The target is the IrrE N-terminal-like domain-containing protein.

Target sequence: MPMKLDQLCKEFGVELCLFDASDWHSSGFYNPITKVLGVDVNLSEQEQKQVALHELQHKNHFPYQYQLFRERCELDANRNMIHHLLKEELEIAEDHTQFNYLVFMEKYKLKTIADEAMIKEEYLNLVG

Starting binder sequence: MSKKKKELLAILQFLREDPAISKEEAEEYLEKMEKDHNDLDGSDKSLFKLALLILKKMIKIFQ

Co-folded model of the target and the binder:
């Protein structure tokens, strides 16, 4: 059963603060010390969930680890978001062989070659 | 972009990159922000609210 944003925040033990991220360089913010999760108020509820999933994967990154390996940390966060969404899609699907990654990409606005590769890899991990 | 918004964004960026600031640093930022909160527009108010929530929680944690 797909998790709503408030249920997700409760499960992760974080306090959600919606903010206008128009001049912020991303759509989200997470402070692991205070467990405050900021998400752009202008996004749809589904987009806000995707941002939350991405940001919460940084909860175990040490600050200097993030500064040294920023791109790798961002890719890991994106992969874990995709994993969660795929798991929800497969839980409601009657037949996993009918999975269409292009439909999945369109539904969740995932557009890059890296996104496509992660989806295919995570699909195999979940059904393989 | 106004100087006030740039300062708020810089505070948020700092809180993202170095989340383990000292209690004294958090109190300093909080005092500065409370002096500068007048004349904020709706966008700046939401940034202020986010930063304020974080700083107040940090001070409470460090007590």
């Amino acid at each position: 059963m797909p998790m709503k944003l408030d249920q997700l925040c409760k499960e992760f033990g974080v306090e959600l603060c919606l903010f206008d991220a128009s001049d912020w360089h991303s759509s989200g913010f997470y402070n692991p010390i205070t467990k405050v999760l900021g998400v752009d108020v202008n996004l749809s509820e589904q987009e806000q969930k995707q941002v939350a999933l991405h940001e919460l994967q940084h909860k175990n990154h040490f600050p200097y680890q993030y500064q040294l390996f920023r791109e790798r940390c961002e890719l890991d966060a994106n992969r874990n978001m995709i994993h969660h969404l795929l798991k929800e899609e497969l839980e409601i699907a009657e037949d996993h062989t009918q999975f269409n990654y292009l439909v999945f990409m369109e539904k969740y606005k995932l557009k890059t070659i890296a996104d496509e590769a992660m989806i295919k890899e995570e699909y195999l991990n979940l059904v393989g | 972009m106004s100087k006030k918004k740039k300062e708020l964004l810089a505070i948020l960026q700092f809180l993202r990159e170095d989340p383990a600031i000292s209690k004294e640093e958090a109190e300093e930022y909080l005092e500065k922000m409370e002096k500068d909160h007048n004349d904020l527009d709706g966008s700046d108010k939401s940034l202020f609210k986010l930063a304020l929530l974080i700083l107040k929680k940090m001070i409470k944690i460090f007590q």

All structures and changes in binding described here are computed predictions, and none has been checked by measurement.

What happens when the starting binder, the first parent sequence, receives the replacements L9R, P19W and S43H?

Prediction: The candidate is expected to be very harmful to binding. R9 keeps leucine's packing on target W24 and adds a salt bridge to target D23. W19 extends proline's reach to target F62 and P63, and H43 hydrogen-bonds to target D20. Binder M1, Q13 and R16 each lose a contact, so local gains may come at the expense of the first helix's fit.

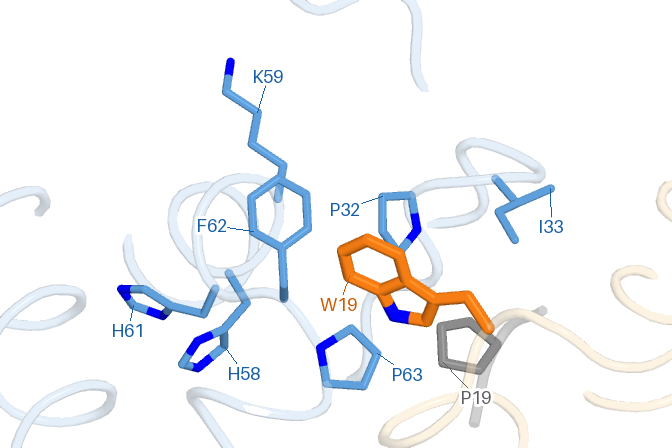
P19W near target P32, I33, F62 and P63, with the old side chain gray, the new one orange and the target blue. These views use one predicted model apiece and draw its polar contacts as dashes; the discussion ignores those that don't recur across predictions.

How does the binder respond to L12V, Q13F and K57L?

Prediction: These replacements are very harmful, and the model cannot place the binder reliably. In the parent sequence, L12 rests on target W24 and F29, Q13 hydrogen-bonds to target H25, and K57 pairs with target E15. Valine has less reach, and the other new side chains cannot make those polar links.

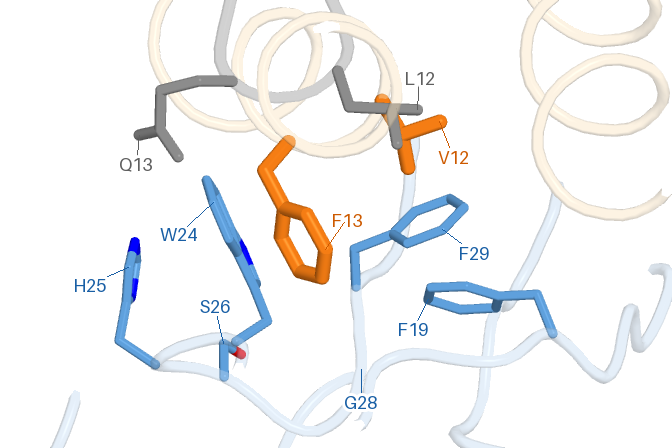
Q13F and L12V with target W24, H25 and F29.

What do S46Y, L50M and L53I do in the third helix?

Prediction: Together they are harmful. Y46 still touches target F19 but loses serine's hydrogen bond to the backbone of target D20. M50 keeps leucine's partners, while I53 only grazes target E15 and V36, which L53 lay against. Hydrophobic character alone may be insufficient when the shape changes.

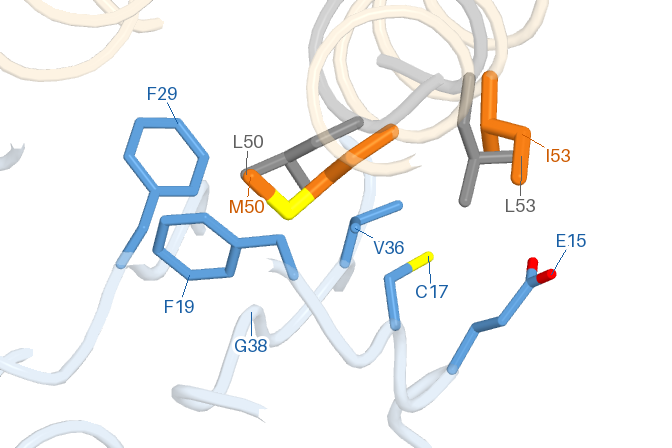
L50M and L53I with target E15, C17, F19, F29 and V36.

Where do L9V and S43M lead?

Prediction: The pair is very harmful. V9 still meets target D23 and W24, while M43 loses serine's faint touch on target D20. Binder R16 lets go of target Y66, and binder K49 of target C17. These modest shifts do not explain so large a setback.

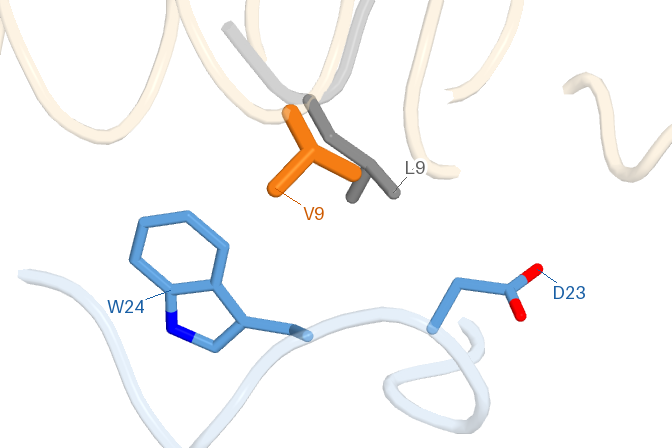
L9V beside target D23 and W24.

How do Q13Y, L15F and S43A fare?

Prediction: The model rates them harmful. Y13 stays against target W24 but gives up the hydrogen bond to target H25. Position 15 trades a backbone hydrogen bond with target N31 for packing on target F29, and A43 settles against target D20. The added packing may not repay the lost polar contacts.

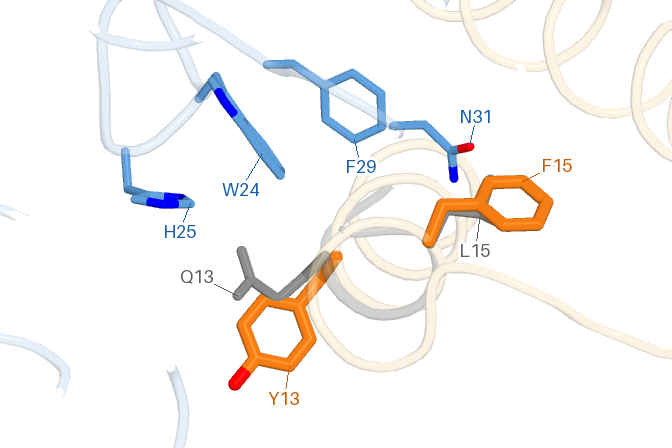
Q13Y and L15F with target W24, H25, F29 and N31.

What follows from R16H, L47F and L50A?

Prediction: The effect is very harmful, with no dependable binding arrangement. Histidine is shorter and mostly uncharged, so it probably cannot reproduce R16's salt bridge to target E74. Alanine removes most of the side chain covering target C17, F19 and F29, while F47 puts a bulkier group where leucine met target F19.

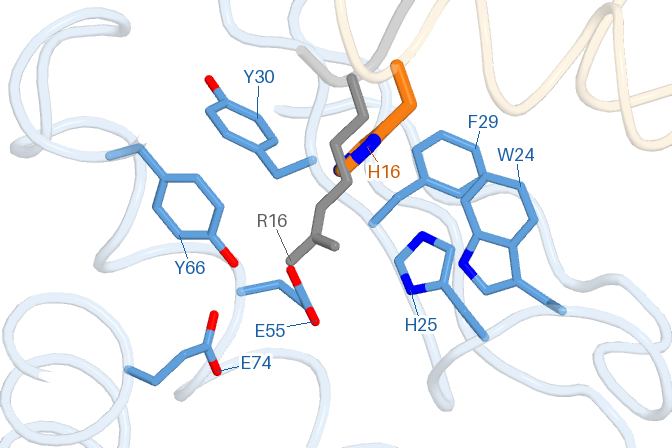
R16H with target F29, Y66 and E74.

What about two valines, A20V and I61V?

Prediction: This candidate is harmful. In the binder's loop, V20 makes firmer contact with target I33 than alanine does. In the third helix, the shorter V61 keeps target I33 but loses target T34, which may outweigh that gain.

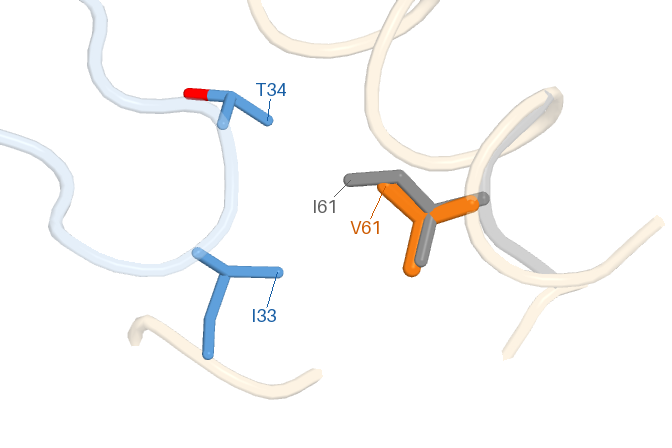
I61V beside target I33 and T34.

What is the effect of P19T, L50I and I54Q?

Prediction: It is very harmful. T19 abandons proline's contacts with target P32 and I33, whereas I50 retains leucine's partners. Q54 gains a hydrogen bond to target T34 but leaves target F29. A polar amide plausibly suits this hydrophobic patch less well than isoleucine.

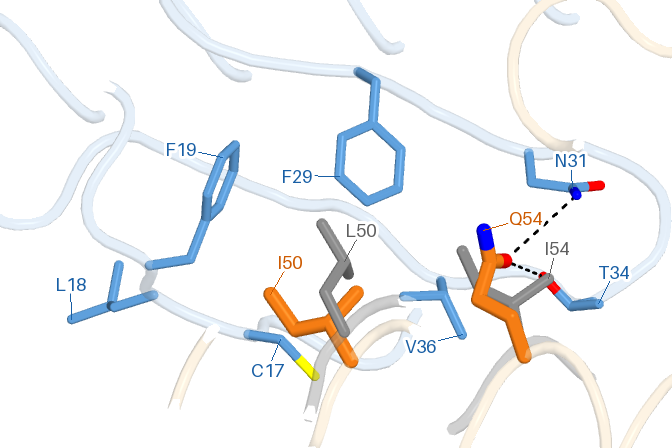
L50I and I54Q with target C17, F19, F29, T34 and V36.

How does the interface take L9K, L15I and I54H?

Prediction: The combination proves very harmful in the model, which finds no convincing complex. Lysine brings charge to where L9 meets target W24, and histidine brings a polar ring to where I54 meets target F29 and V36. Isoleucine adds branching near the backbone that hydrogen-bonds to target N31. Any of these could disturb the fit.

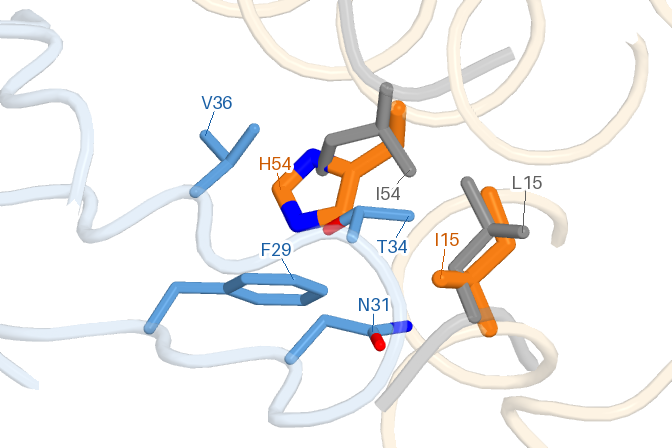
I54H and L15I with target F29, N31 and V36.

What comes of L15I, A20L and L53F?

Prediction: These are also very harmful, leaving the binder's placement uncertain. All three stay hydrophobic but change shape or size. L20 adds bulk by target I33, and F53 puts a ring where leucine lies on target E15 and V36. Crowding is possible, though no reliable structure shows it.

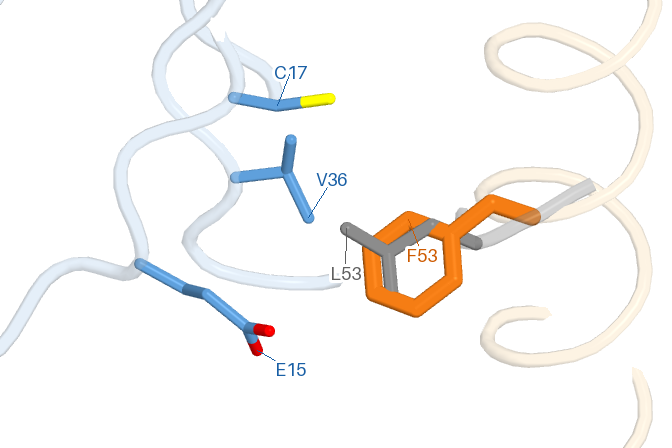
L53F with target E15, C17 and V36.

What do S46T and I54V bring?

Prediction: The pair is helpful and becomes the parent sequence. T46 adds a methyl group while keeping both the packing on target F19 and the hydrogen bond to target D20's backbone. The smaller V54 still reaches target F29, N31 and V36. Binder L15 gains target F29 and binder S43 hydrogen-bonds to target D20, although binder R16 loses its bond to target Y66. The helices may seat more snugly, but neither replacement can be credited alone.

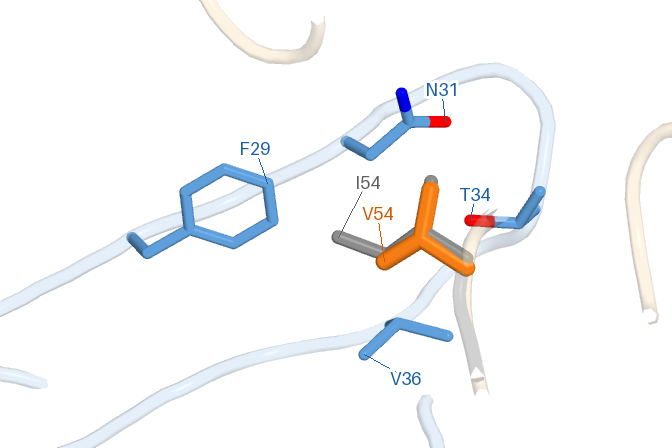
I54V with target F29, N31 and V36.

On this parent sequence, how do M1T, L15Y and P19V perform?

Prediction: They are very harmful, and no trustworthy complex emerges. Threonine shortens the side chain touching target D23, and tyrosine needs more room than L15 beside target F29. Valine removes the rigid proline against target P32, possibly loosening the binder's loop.

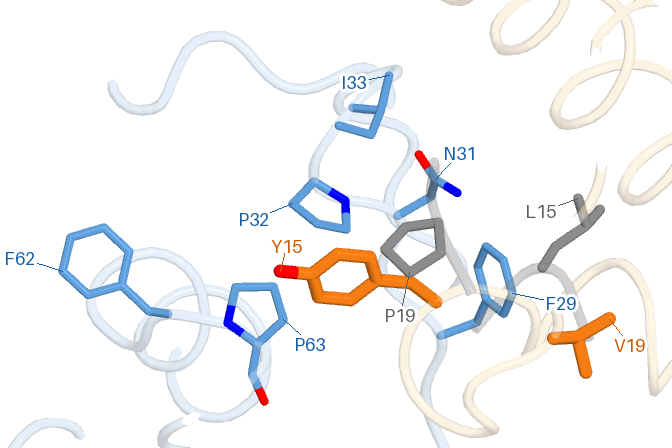
L15Y and P19V, laid onto the earlier design's pose, with target F29, N31 and P32.

What if the replacements are M1N, Q13K and K57P?

Prediction: The result is very harmful, again without a settled binding position. Proline cannot maintain K57's salt bridge to target E15, and lacking a backbone NH, it may distort the third helix. The other replacements alter side chains that meet target D23, W24 and H25, so the cause remains unresolved.

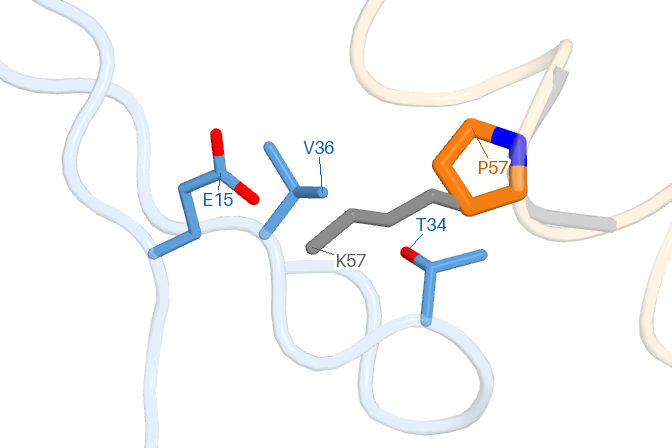
K57P, laid onto the earlier design's pose, with target E15, T34 and V36.

How do Q13D, R16K and D18H change matters?

Prediction: They are helpful, and all three join the parent sequence. D13 hydrogen-bonds to both target W24 and H25, where glutamine bonded only to H25. K16 gives up arginine's contact with target H25 but packs on target W24 and F29, hydrogen-bonds to target S26 and the G28 backbone, and forms a salt bridge with target E55. H18, previously without a steady partner, just brushes target Q67. The richer polar network probably explains the gain.

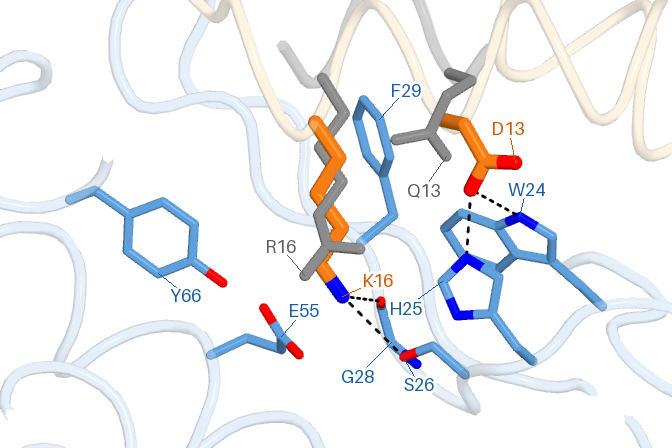
R16K and Q13D with target W24, H25, S26, G28, F29 and E55.

What happens with L9Y and E25K?

Prediction: This pair is harmful. Y9 touches target D23 and W24 as leucine does, and binder position 25 has no lasting target contact with either charge. Binder K16 loses target W24, and binder S43 and L50 each lose a contact. The larger ring may shift the interface, though the charge reversal could also matter.

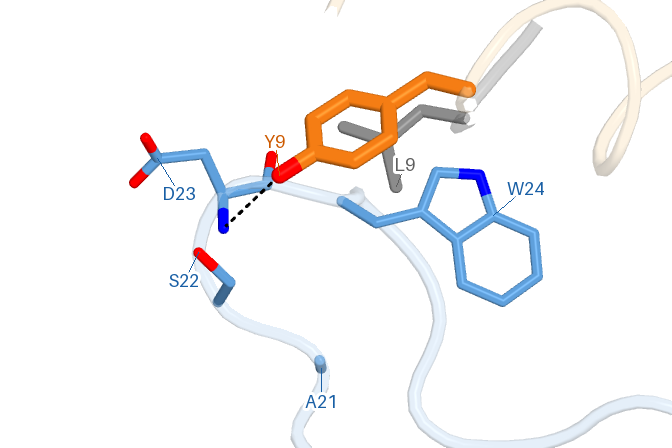
L9Y beside target D23 and W24.

How does the binder fare with K16R, P19K and F62Y?

Prediction: The replacements are harmful overall. R16 keeps the salt bridge to target E55 but loses the hydrogen bond to target G28's backbone, which may suit lysine's compact tip better. K19 loses the packing on target P32 and the backbone bond to target N31, while binder Y62 leaves target I33.

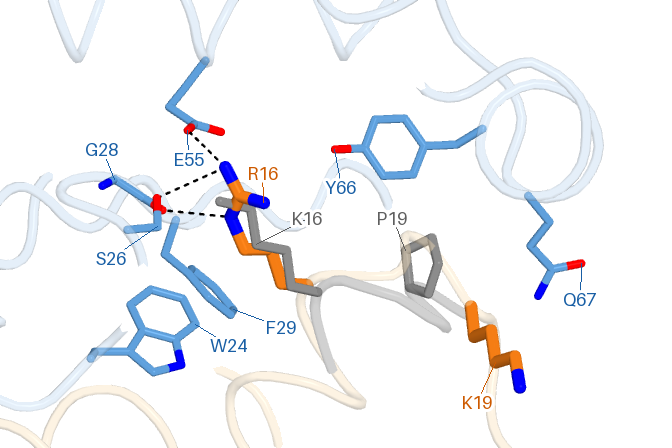
K16R and P19K with target S26, G28, F29, E55 and Q67.

What do E28R and K57R change?

Prediction: They are harmless but bring no clear gain, so the parent sequence stays. Binder position 28 remains out of steady contact. R57 preserves the salt bridge to target E15 and the packing on target T34 and V36, adding a hydrogen bond to T34's backbone. Either long, positive side chain appears to fit.

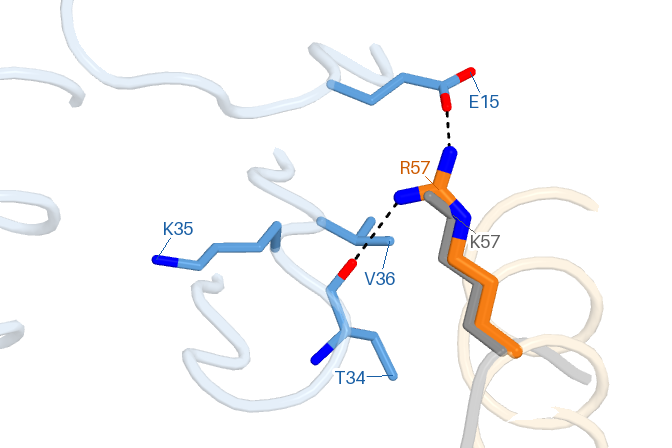
K57R with target E15, T34 and V36.

What results from K16Y and L50K?

Prediction: The candidate is very harmful and cannot be positioned with confidence. Tyrosine lacks the charge that pairs K16 with target E55. Lysine introduces a charge where L50 covers target C17, F19, F29 and G38, and burying it there would probably be costly.

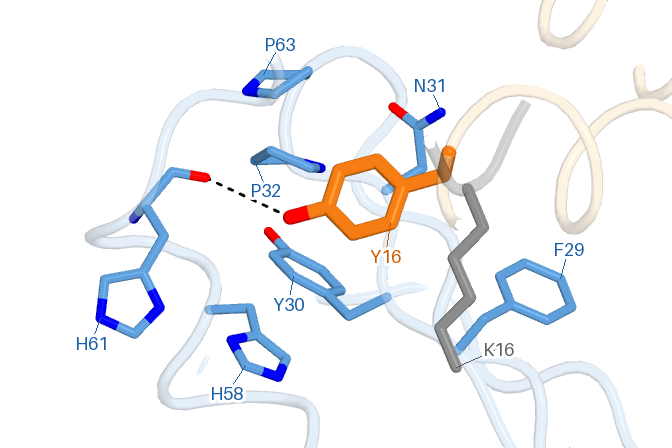
K16Y with target F29, Y30, N31 and P32.

Where do D13L and T46I take the design?

Prediction: They are very harmful. L13 still packs on target W24 and I46 on target F19, but their hydrogen bonds to target W24, H25 and the D20 backbone disappear. Binder K16 also loses its links to target S26, G28 and E55, suggesting that these polar contacts help hold one another in place.

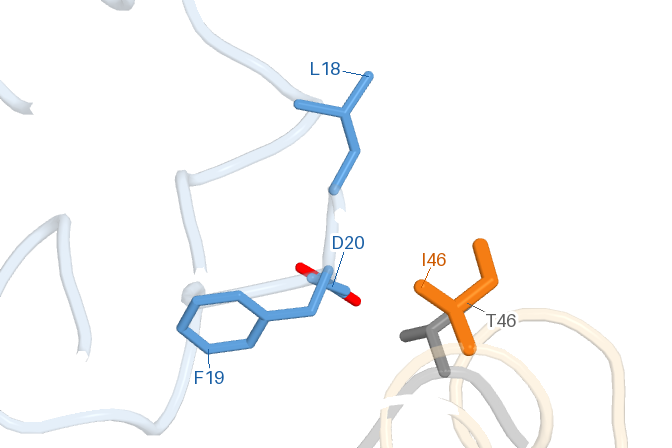
T46I with target L18, F19 and D20.

The best design carries Q13D, R16K, D18H, S46T and I54V. It has a confidently modelled interface and is predicted to bind far better than the starting binder.

Final binder sequence: MSKKKKELLAILDFLKEHPAISKEEAEEYLEKMEKDHNDLDGSDKTLFKLALLVLKKMIKIFQ

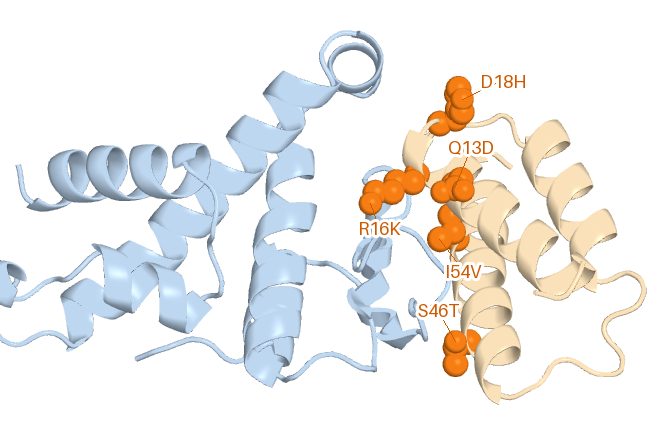
The whole final complex, with the target pale blue, the binder pale orange and side chains that differ from the start as orange spheres.

For this target, the predictions favor a hydrophobic center edged by well-placed polar groups, although every candidate combines replacements, so individual preferences are inferred. Binder L9 and L12 cover target W24, while L47, L50, L53 and V54 cover the strand surface around target C17, F19, F29 and V36. Medium or small aliphatic side chains suit these positions, with leucine the safest choice at 9 and 50. Binder P19 and I61 extend the interface along the target loop from P32 to T34.

At the edges, the predictions favor aspartate at binder position 13 for target W24 and H25, and lysine at 16 for target S26, G28 and E55. Position 46 suits a small hydroxyl side chain facing target D20's backbone, and 57 suits lysine or arginine facing target E15. The changes to avoid are charge or polarity in the hydrophobic center, bulky rings in place of the contacting leucines, loss of the loop proline, and hydrophobic replacements that erase these polar links.